# Binding the strands and loops of an acyl-CoA thioester hydrolase

An exposed protein surface poses a mixed chemical problem: its backbone groups are already hydrogen-bonded to water, and its hydrophobic side chains lie among charged ones. Here that surface belongs to an acyl-CoA thioester hydrolase from Lachnospiraceae, and the binder is a 92-residue minibinder. All structures and binding outcomes below are computed predictions, not measurements.

Target sequence: MKEIIIQRPFSYERTAYYYETDQMGIVHHSNYIRWMEEARIAYMASMGLPYKAVEEASVLIPVLSAQCEYKNYVKFDETVEIFPSLTYFNGIRMTIEYRMVHKESGKICAVGSTGHCFTTPDMKPLSLKKSNREMYDIFMKAMESGQKETV

Starting binder: EIVVRIDDDTITVSLEYDGKEIDVRIYKRGKNSLSVYVNDEREDVSADDDDGVFTFSYENLRFVIDIDSPEDYYLTIKDTDEDDILASLRIR

Structure prediction before any mutation:
Amino acid sequence: MKEIIIQRPFSYERTAYYYETDQMGIVHHSNYIRWMEEARIAYMASMGLPYKAVEEASVLIPVLSAQCEYKNYVKFDETVEIFPSLTYFNGIRMTIEYRMVHKESGKICAVGSTGHCFTTPDMKPLSLKKSNREMYDIFMKAMESGQKETV
Amino acid sequence: EIVVRIDDDTITVSLEYDGKEIDVRIYKRGKNSLSVYVNDEREDVSADDDDGVFTFSYENLRFVIDIDSPEDYYLTIKDTDEDDILASLRIR
């Protein structure tokens, strides 16, 4: 038996724009990857790591992979609520998983994931545990919450 | 605050909403079959024609369960009055 206590989860709200849709008003699947990026940036800001502050600390976070599974289409002017969860972080790599929910119905539109590493501005590998302990601790705390959201 | 308990074939959701305690018990009966009780009363569950998406409501709360596979579910809880998603979980 597992027991989980849920607080209000972080989410990023995105309404589909006209130019993101085809002539039937259906969102083209490529836009979901851009939506994951928007959600990731907002998610990191919510944990106290806006990308500007990360860059000022001389840390870059390149994307190594992006994956998306499409379950239900989204139409022009419909709203999707995106729930990013940091499910893996070891100071060198991280994985964020995304649940994308059609806000009106509550149904899953898509699920996705992105994989990342950490580098200097020169694109040399970093270990946050060694080079930026404060940032490392923030990500470790965020992973604790994110793993509860993916039981 | 929402408390979710997960046991073999049972998901229990306990929350306080609008000053009332709500206890939802979800039984997995098969690949495309759920039984739902809210405060010990059986609730009707709507299923999509397409596959594995089950919806039920209690007052202003809508529960959506998306069965992606026998061992991989998604649970969404929505407050329809506030137009607000209270919980989004992946259960595997």

Initially, the binder's strand 1 pairs with the target's N-terminal strand. Binder strands 6 and 7 meet the target loop spanning K103 to I108, while strand 8 crosses target F83, R99 and V101 and pairs with the target's C-terminal tail. Each trial makes changes to the binder and is judged against the incumbent, the best design so far.

## Strands 7 and 8 and their neighbours

Trial 1 makes L89A, and the variant is probably a weaker binder than the incumbent. In strand 8, leucine reaches both target I6 and E149, whereas alanine reaches only I6. The backbone hydrogen bonds from binder R90 to target E149 and V151 also disappear, suggesting that a bulky side chain at 89 helps hold the tail in place.

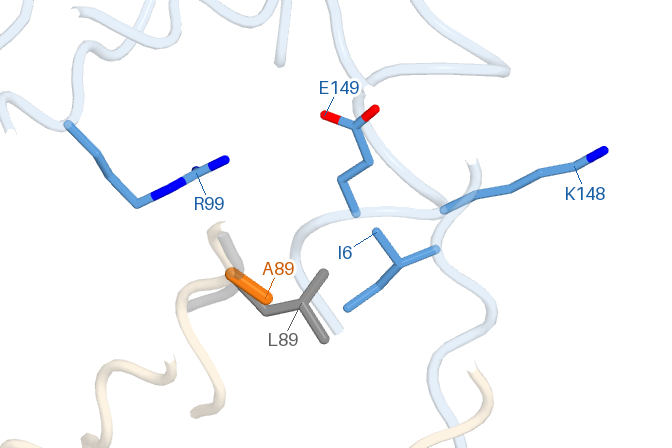
L89A beside target I6, R99 and E149, with the old side chain gray, the new one orange and target residues blue. Throughout, dashed lines are the polar contacts of just the one model drawn; a bond that most other predictions lack is treated as absent in the text.

Trial 2 makes T76V+S88V, and the predicted interaction gains strength. In strand 7, T76 hydrogen-bonds to the backbone of target G106; valine gives up that bond but touches target V101 and I108 as well as G106. In strand 8, V88 loses serine's side-chain bond to target R99, keeps the backbone bond, and nestles against target F83, R99 and V101. Burying this greasy patch plausibly outweighs the lost hydroxyls, though neither change can be credited alone. Both carry forward.

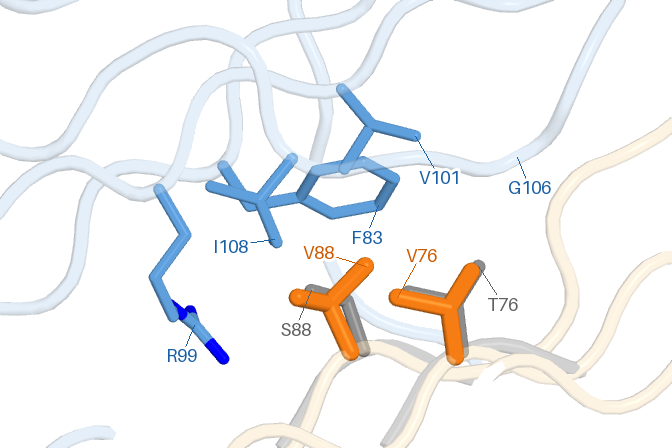
T76V+S88V among target F83, R99, V101, G106 and I108.

Trial 3 makes R5Y+I85K+L86Y, after which the predicted affinity is far lower. Beforehand, binder R5 forms a salt bridge with target E3, I85 rests against target E81 and F83, and L86 grazes target R8 and P9. The variant cannot be placed reliably on the target, so its contacts are unknown. A charge beside F83 and the loss of arginine are both possible causes.

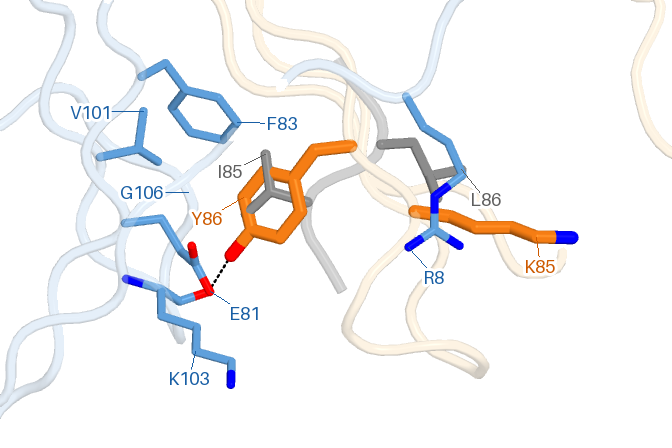
I85K+L86Y near target R8, E81, F83 and V101.

## Strands 1 and 6 and the surrounding contacts

Trial 4 sets I2M against the incumbent, and the prediction is stronger binding. Position 2, in strand 1, keeps its backbone hydrogen bond to target I6, and methionine adds side-chain contact that the incumbent's isoleucine lacks. A longer, flexible chain may fit that hydrophobic neighbour better. Elsewhere, binder I85 gains target V101 while A87 loses target I6. I2M joins the incumbent.

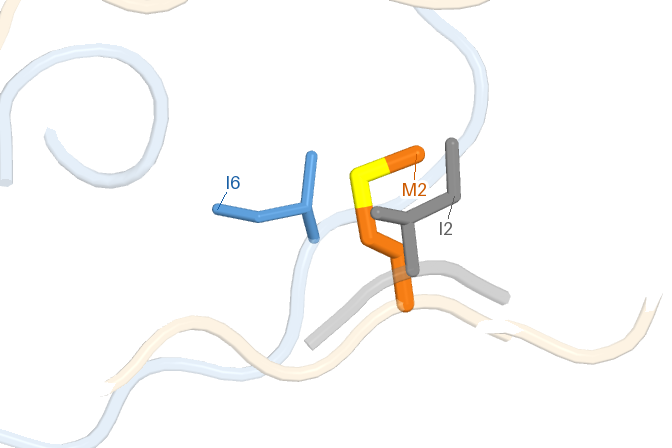
I2M next to target I6.

Trial 5 makes V64P+D68E, both in strand 6, and the modelled complex appears far less stable. Proline keeps valine's contact with target G106 but loses K107. Glutamate, like aspartate, pairs with target K71 and sits near the like-charged target E69. Binder M2, R62 and L89 also lose contacts. Proline can distort a strand, but these modest differences do not explain so large a drop.

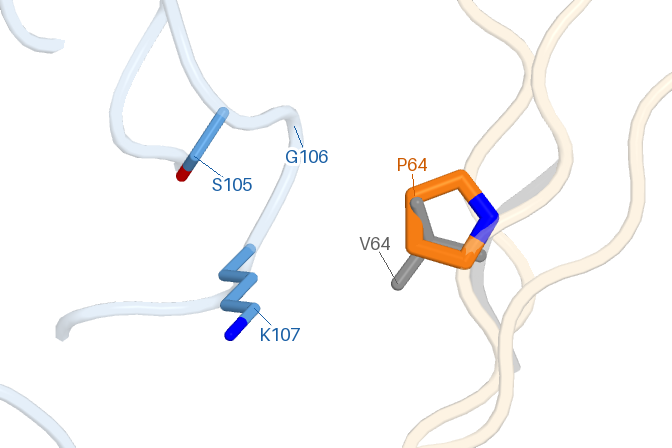
V64P beside target S105, G106 and K107.

Trial 6 makes D84E, and predicted binding is about unchanged. Either acid at this strand 8 position forms a salt bridge with target R8. Glutamate also lies against the arginine and avoids aspartate's closeness to target E81, without evident benefit. The incumbent keeps D84.

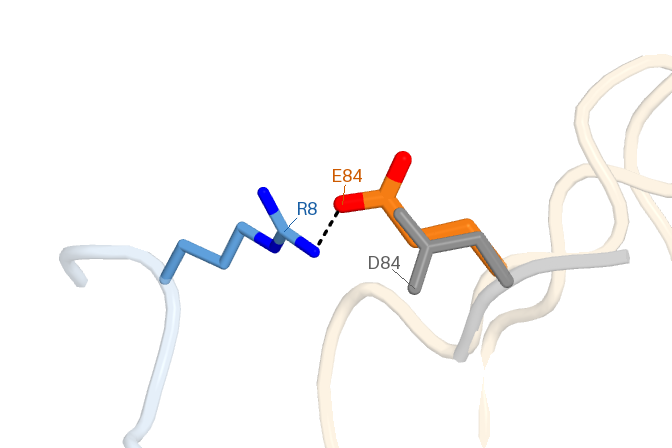
D84E facing target R8.

Trial 7 makes D66Q, probably about as good a binder as the incumbent. This strand 6 residue trades a salt bridge with target K71 for contact with target I108 and a hydrogen bond to its backbone. The exchange seems roughly even, and D66 stays.

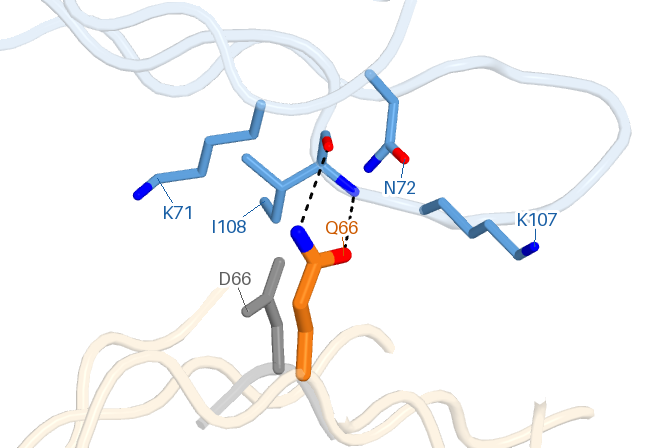
D66Q near target K71, N72, K107 and I108.

## Around the target's two termini

Trial 8 makes V4I+A87Y+R92Q, and the computed interaction gains strength. Binder I4 retains valine's backbone pairing with target I4 and adds side-chain contact with target I4, I6 and V151. Where A87 only brushes target P9, tyrosine lies against target I6 and R8, and neighbouring binder L86 now hydrogen-bonds to R8 through the backbone. Q92, at the binder's end, preserves arginine's contacts with target T150 and V151. Fuller coverage around target I6 is a likely explanation, although no change is isolated. All three carry forward.

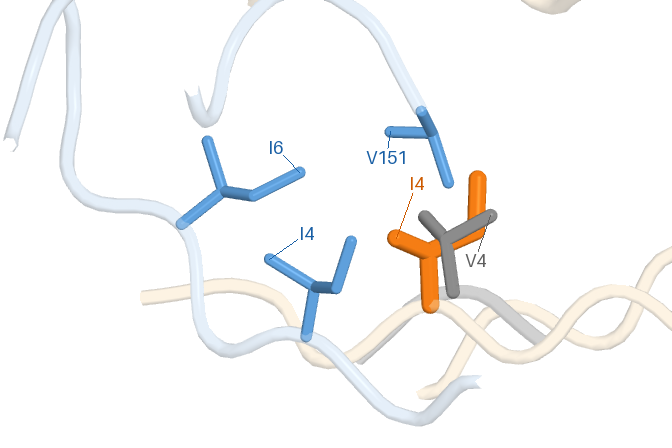
V4I among target I4, I6 and V151.

Trial 9 makes Y17K+L89G+Q92N, after which the expected affinity is far lower. Position 17, in strand 2, has no stable target contact either way. Glycine abandons leucine's contacts with target I6 and E149 and merely skims target R99. N92 loses target T150 and the backbone bond to V151, and binder I4 loses V151 too. The tail seems to come loose, echoing L89A, but all three changes may contribute.

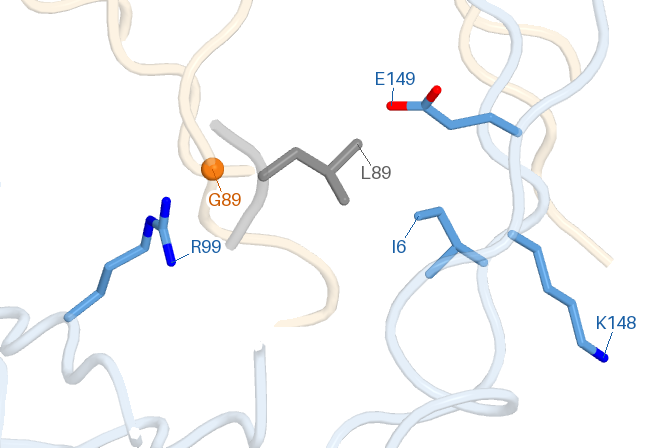
L89G near target I6, R99, K148 and E149.

## The loop contacts and edges of the site

Trial 10 sets V64P+D68N against the incumbent, and predicted binding is roughly equivalent. Proline again touches target G106 without K107, and asparagine forfeits the salt bridge to target K71. Neither contact seems essential here, and proline alone becomes a poor explanation for trial 5. That drop may involve D68E, the combination or the earlier background. Neither change is kept.

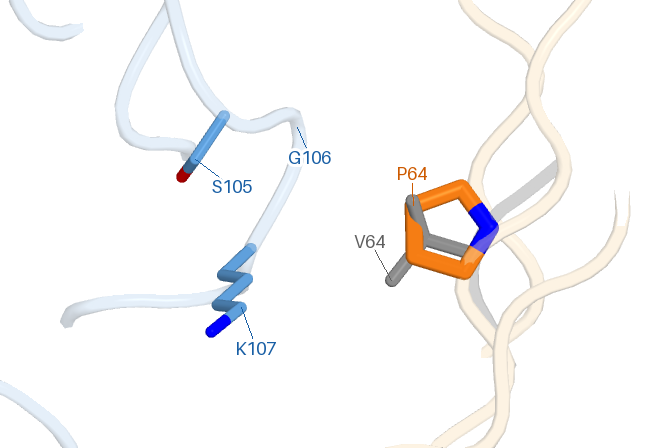
V64P against target S105, G106 and K107.

Trial 11 makes E1Q, and the modelled complex appears about as stable as the incumbent's. At the binder's N terminus, both residues touch target I5 and hydrogen-bond to target Q7. The negative charge seems dispensable, and E1 remains.

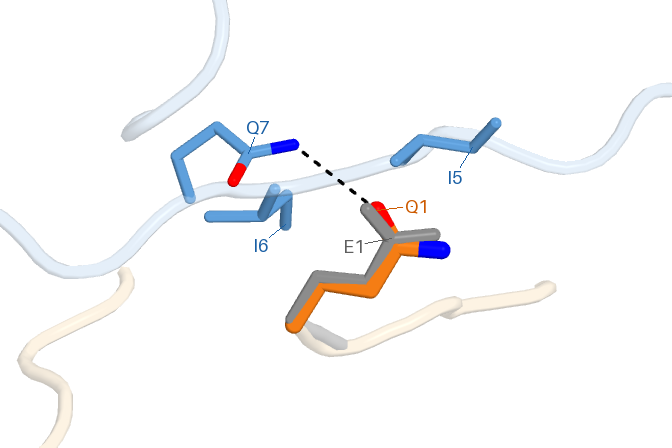
E1Q alongside target I5, I6 and Q7.

## Across the target's sheet and tail

Trial 12 makes Y74S+I85R+R90I, and predicted binding is severely impaired. In the incumbent, Y74 of strand 7 covers target R99, I108 and V111; I85 covers target E81, F83 and V101; and R90 pairs with the tail. No trustworthy bound arrangement emerges for the variant. Removing the ring and putting a charge beside F83 could each be costly. As in trial 3, position 85 turns basic, but accompanying changes prevent a firm attribution.

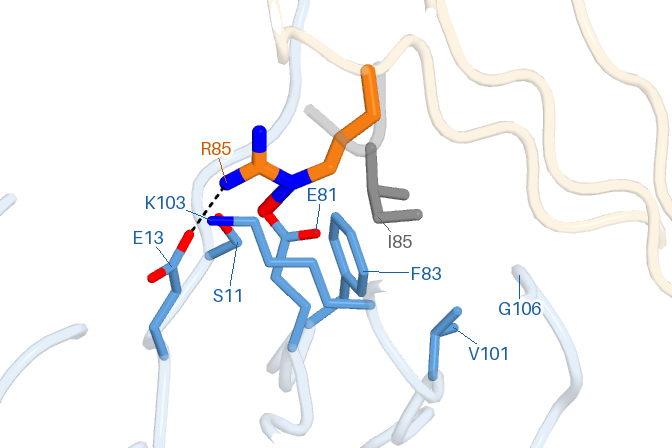
I85R near target E81, F83, V101 and K103.

Trial 13 makes E1F+L89M, and the variant probably binds about as well as the incumbent. Phenylalanine keeps target I5 but loses the hydrogen bond to Q7. Methionine reaches both target I6 and E149, as leucine does and alanine and glycine do not, which suggests that position 89 needs nonpolar bulk. Neither change is adopted.

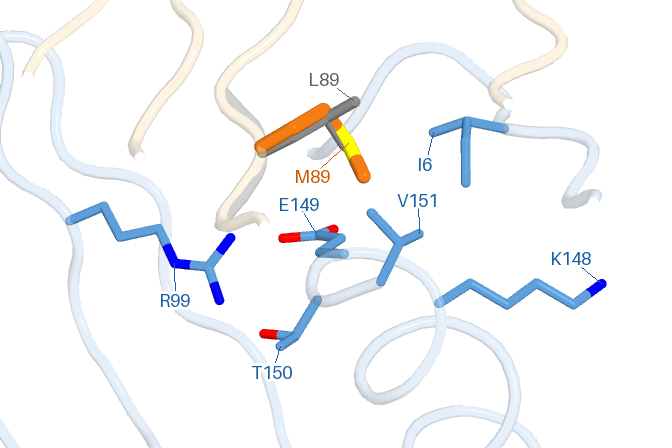
L89M amid target I6, R99, E149 and V151.

Trial 14 makes V64E+Y74F+L86F, and the predicted interaction loses strength. F74 retains tyrosine's contacts with target R99, I108 and V111, and F86 retains leucine's with target R8. E64 touches target G106 but loses K107, forming no salt bridge with it. Proline loses the same contact at no net cost in trial 10, so the contacts leave this result unexplained.

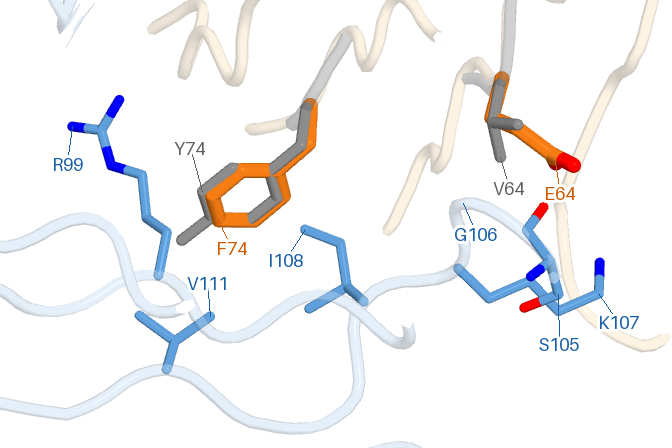
V64E+Y74F near target R99, G106, K107, I108 and V111.

## The charged rim

Trial 15 makes R62T+D68H, after which the computed affinity is about the same. In strand 6, threonine loses arginine's hydrogen bond to the backbone of target E104, while histidine replaces the salt bridge to target K71 with a hydrogen bond. Water may readily substitute for such polar partners. The incumbent stands.

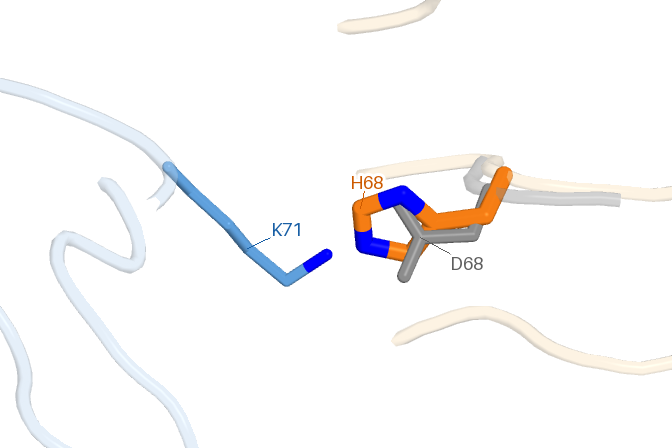
D68H beside target K71.

Trial 16 sets Y17F+D48P+R90K against the incumbent, and the prediction is roughly equivalent binding. Position 17 still makes no lasting target contact. Proline removes the salt bridge from loop residue D48 to target K107, but binder D49 takes it over. K90 preserves contact with target T150 and the bonds to E149 and V151, which use its backbone. None of these changes is retained.

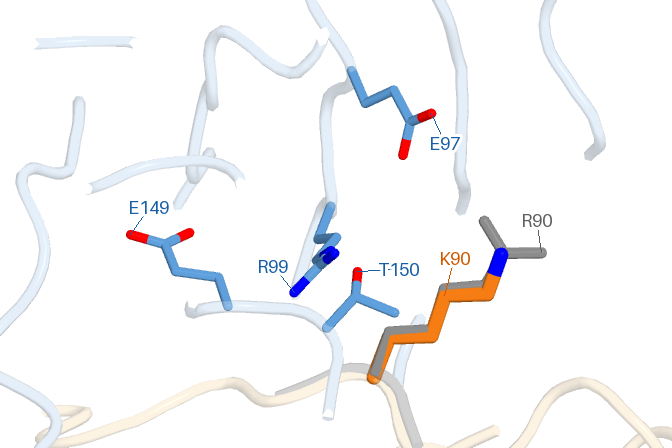
R90K near target E97, R99, E149 and T150.

## Beside target V101 and I4

Trial 17 makes V88Q, and the modelled complex appears less stable. Glutamine still touches target F83 and R99, but loses V101 and swaps the backbone hydrogen bond to R99 for a side-chain one. Binder V76 also loses target I108. Like the original serine, this polar residue misses V101, suggesting that the position prefers a compact hydrophobic group. V88 stays.

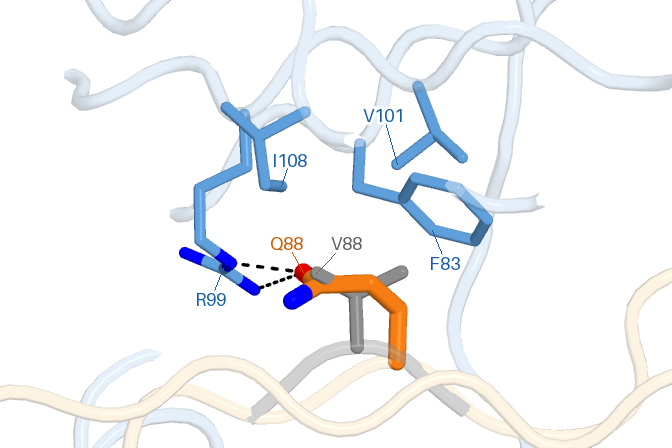
V88Q among target F83, R99, V101 and I108.

Trial 18 makes I4Q, and predicted binding is impaired. Glutamine loses the backbone pairing with target I4 and the side-chain contacts with target I4, I6 and V151, making only glancing contact with target K2 and E3. An amide probably suits this nonpolar cluster poorly, and displacing it may unsettle the strand pairing. Isoleucine stays.

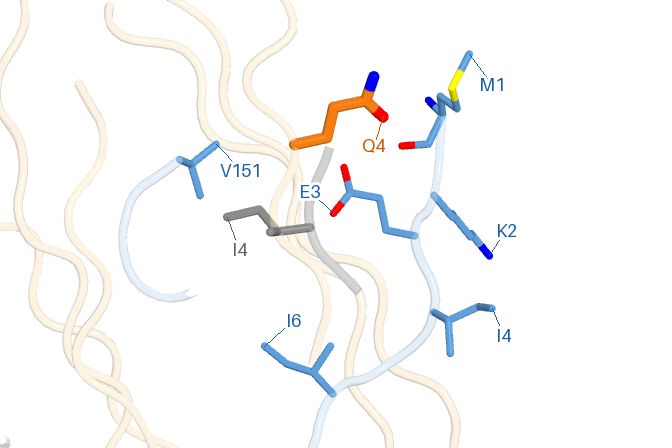
I4Q near target K2, E3, I4, I6 and V151.

## What the target asks of a binder

The best design carries I2M+V4I+T76V+A87Y+S88V+R92Q. It has a confidently modelled interface and is predicted to bind far better than the starting design.

Final binder: EMVIRIDDDTITVSLEYDGKEIDVRIYKRGKNSLSVYVNDEREDVSADDDDGVFTFSYENLRFVIDIDSPEDYYLVIKDTDEDDILYVLRIQ

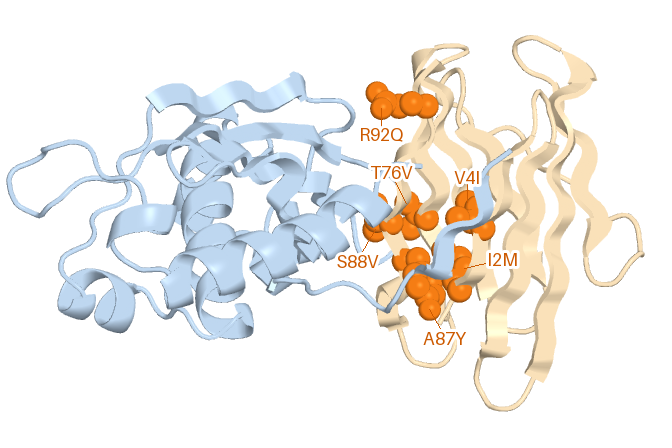
The whole final complex, with the target pale blue, the binder pale orange and side chains that differ from the start as orange spheres.

The predictions favor backbone pairing with the target's N-terminal strand and C-terminal tail, supported by hydrophobic side chains. Around target I4, I6 and V151, they favor methionine at binder position 2, isoleucine at 4, and leucine or methionine at 89. Over target F83, V101 and I108, they favor valines at binder 76 and 88. The best design also has tyrosines at 74 and 87 and isoleucine at 85, though these and V76 are never varied alone.

Binder positions 1, 48, 62, 66, 84 and 90 tolerate the substitutions tried in at least one setting, and no salt bridge tested proves indispensable. The clearest changes to avoid are shrinking binder L89 and putting a polar side chain such as glutamine at 4 or 88. A positive charge at 85 also deserves caution, although that evidence comes only from combined changes.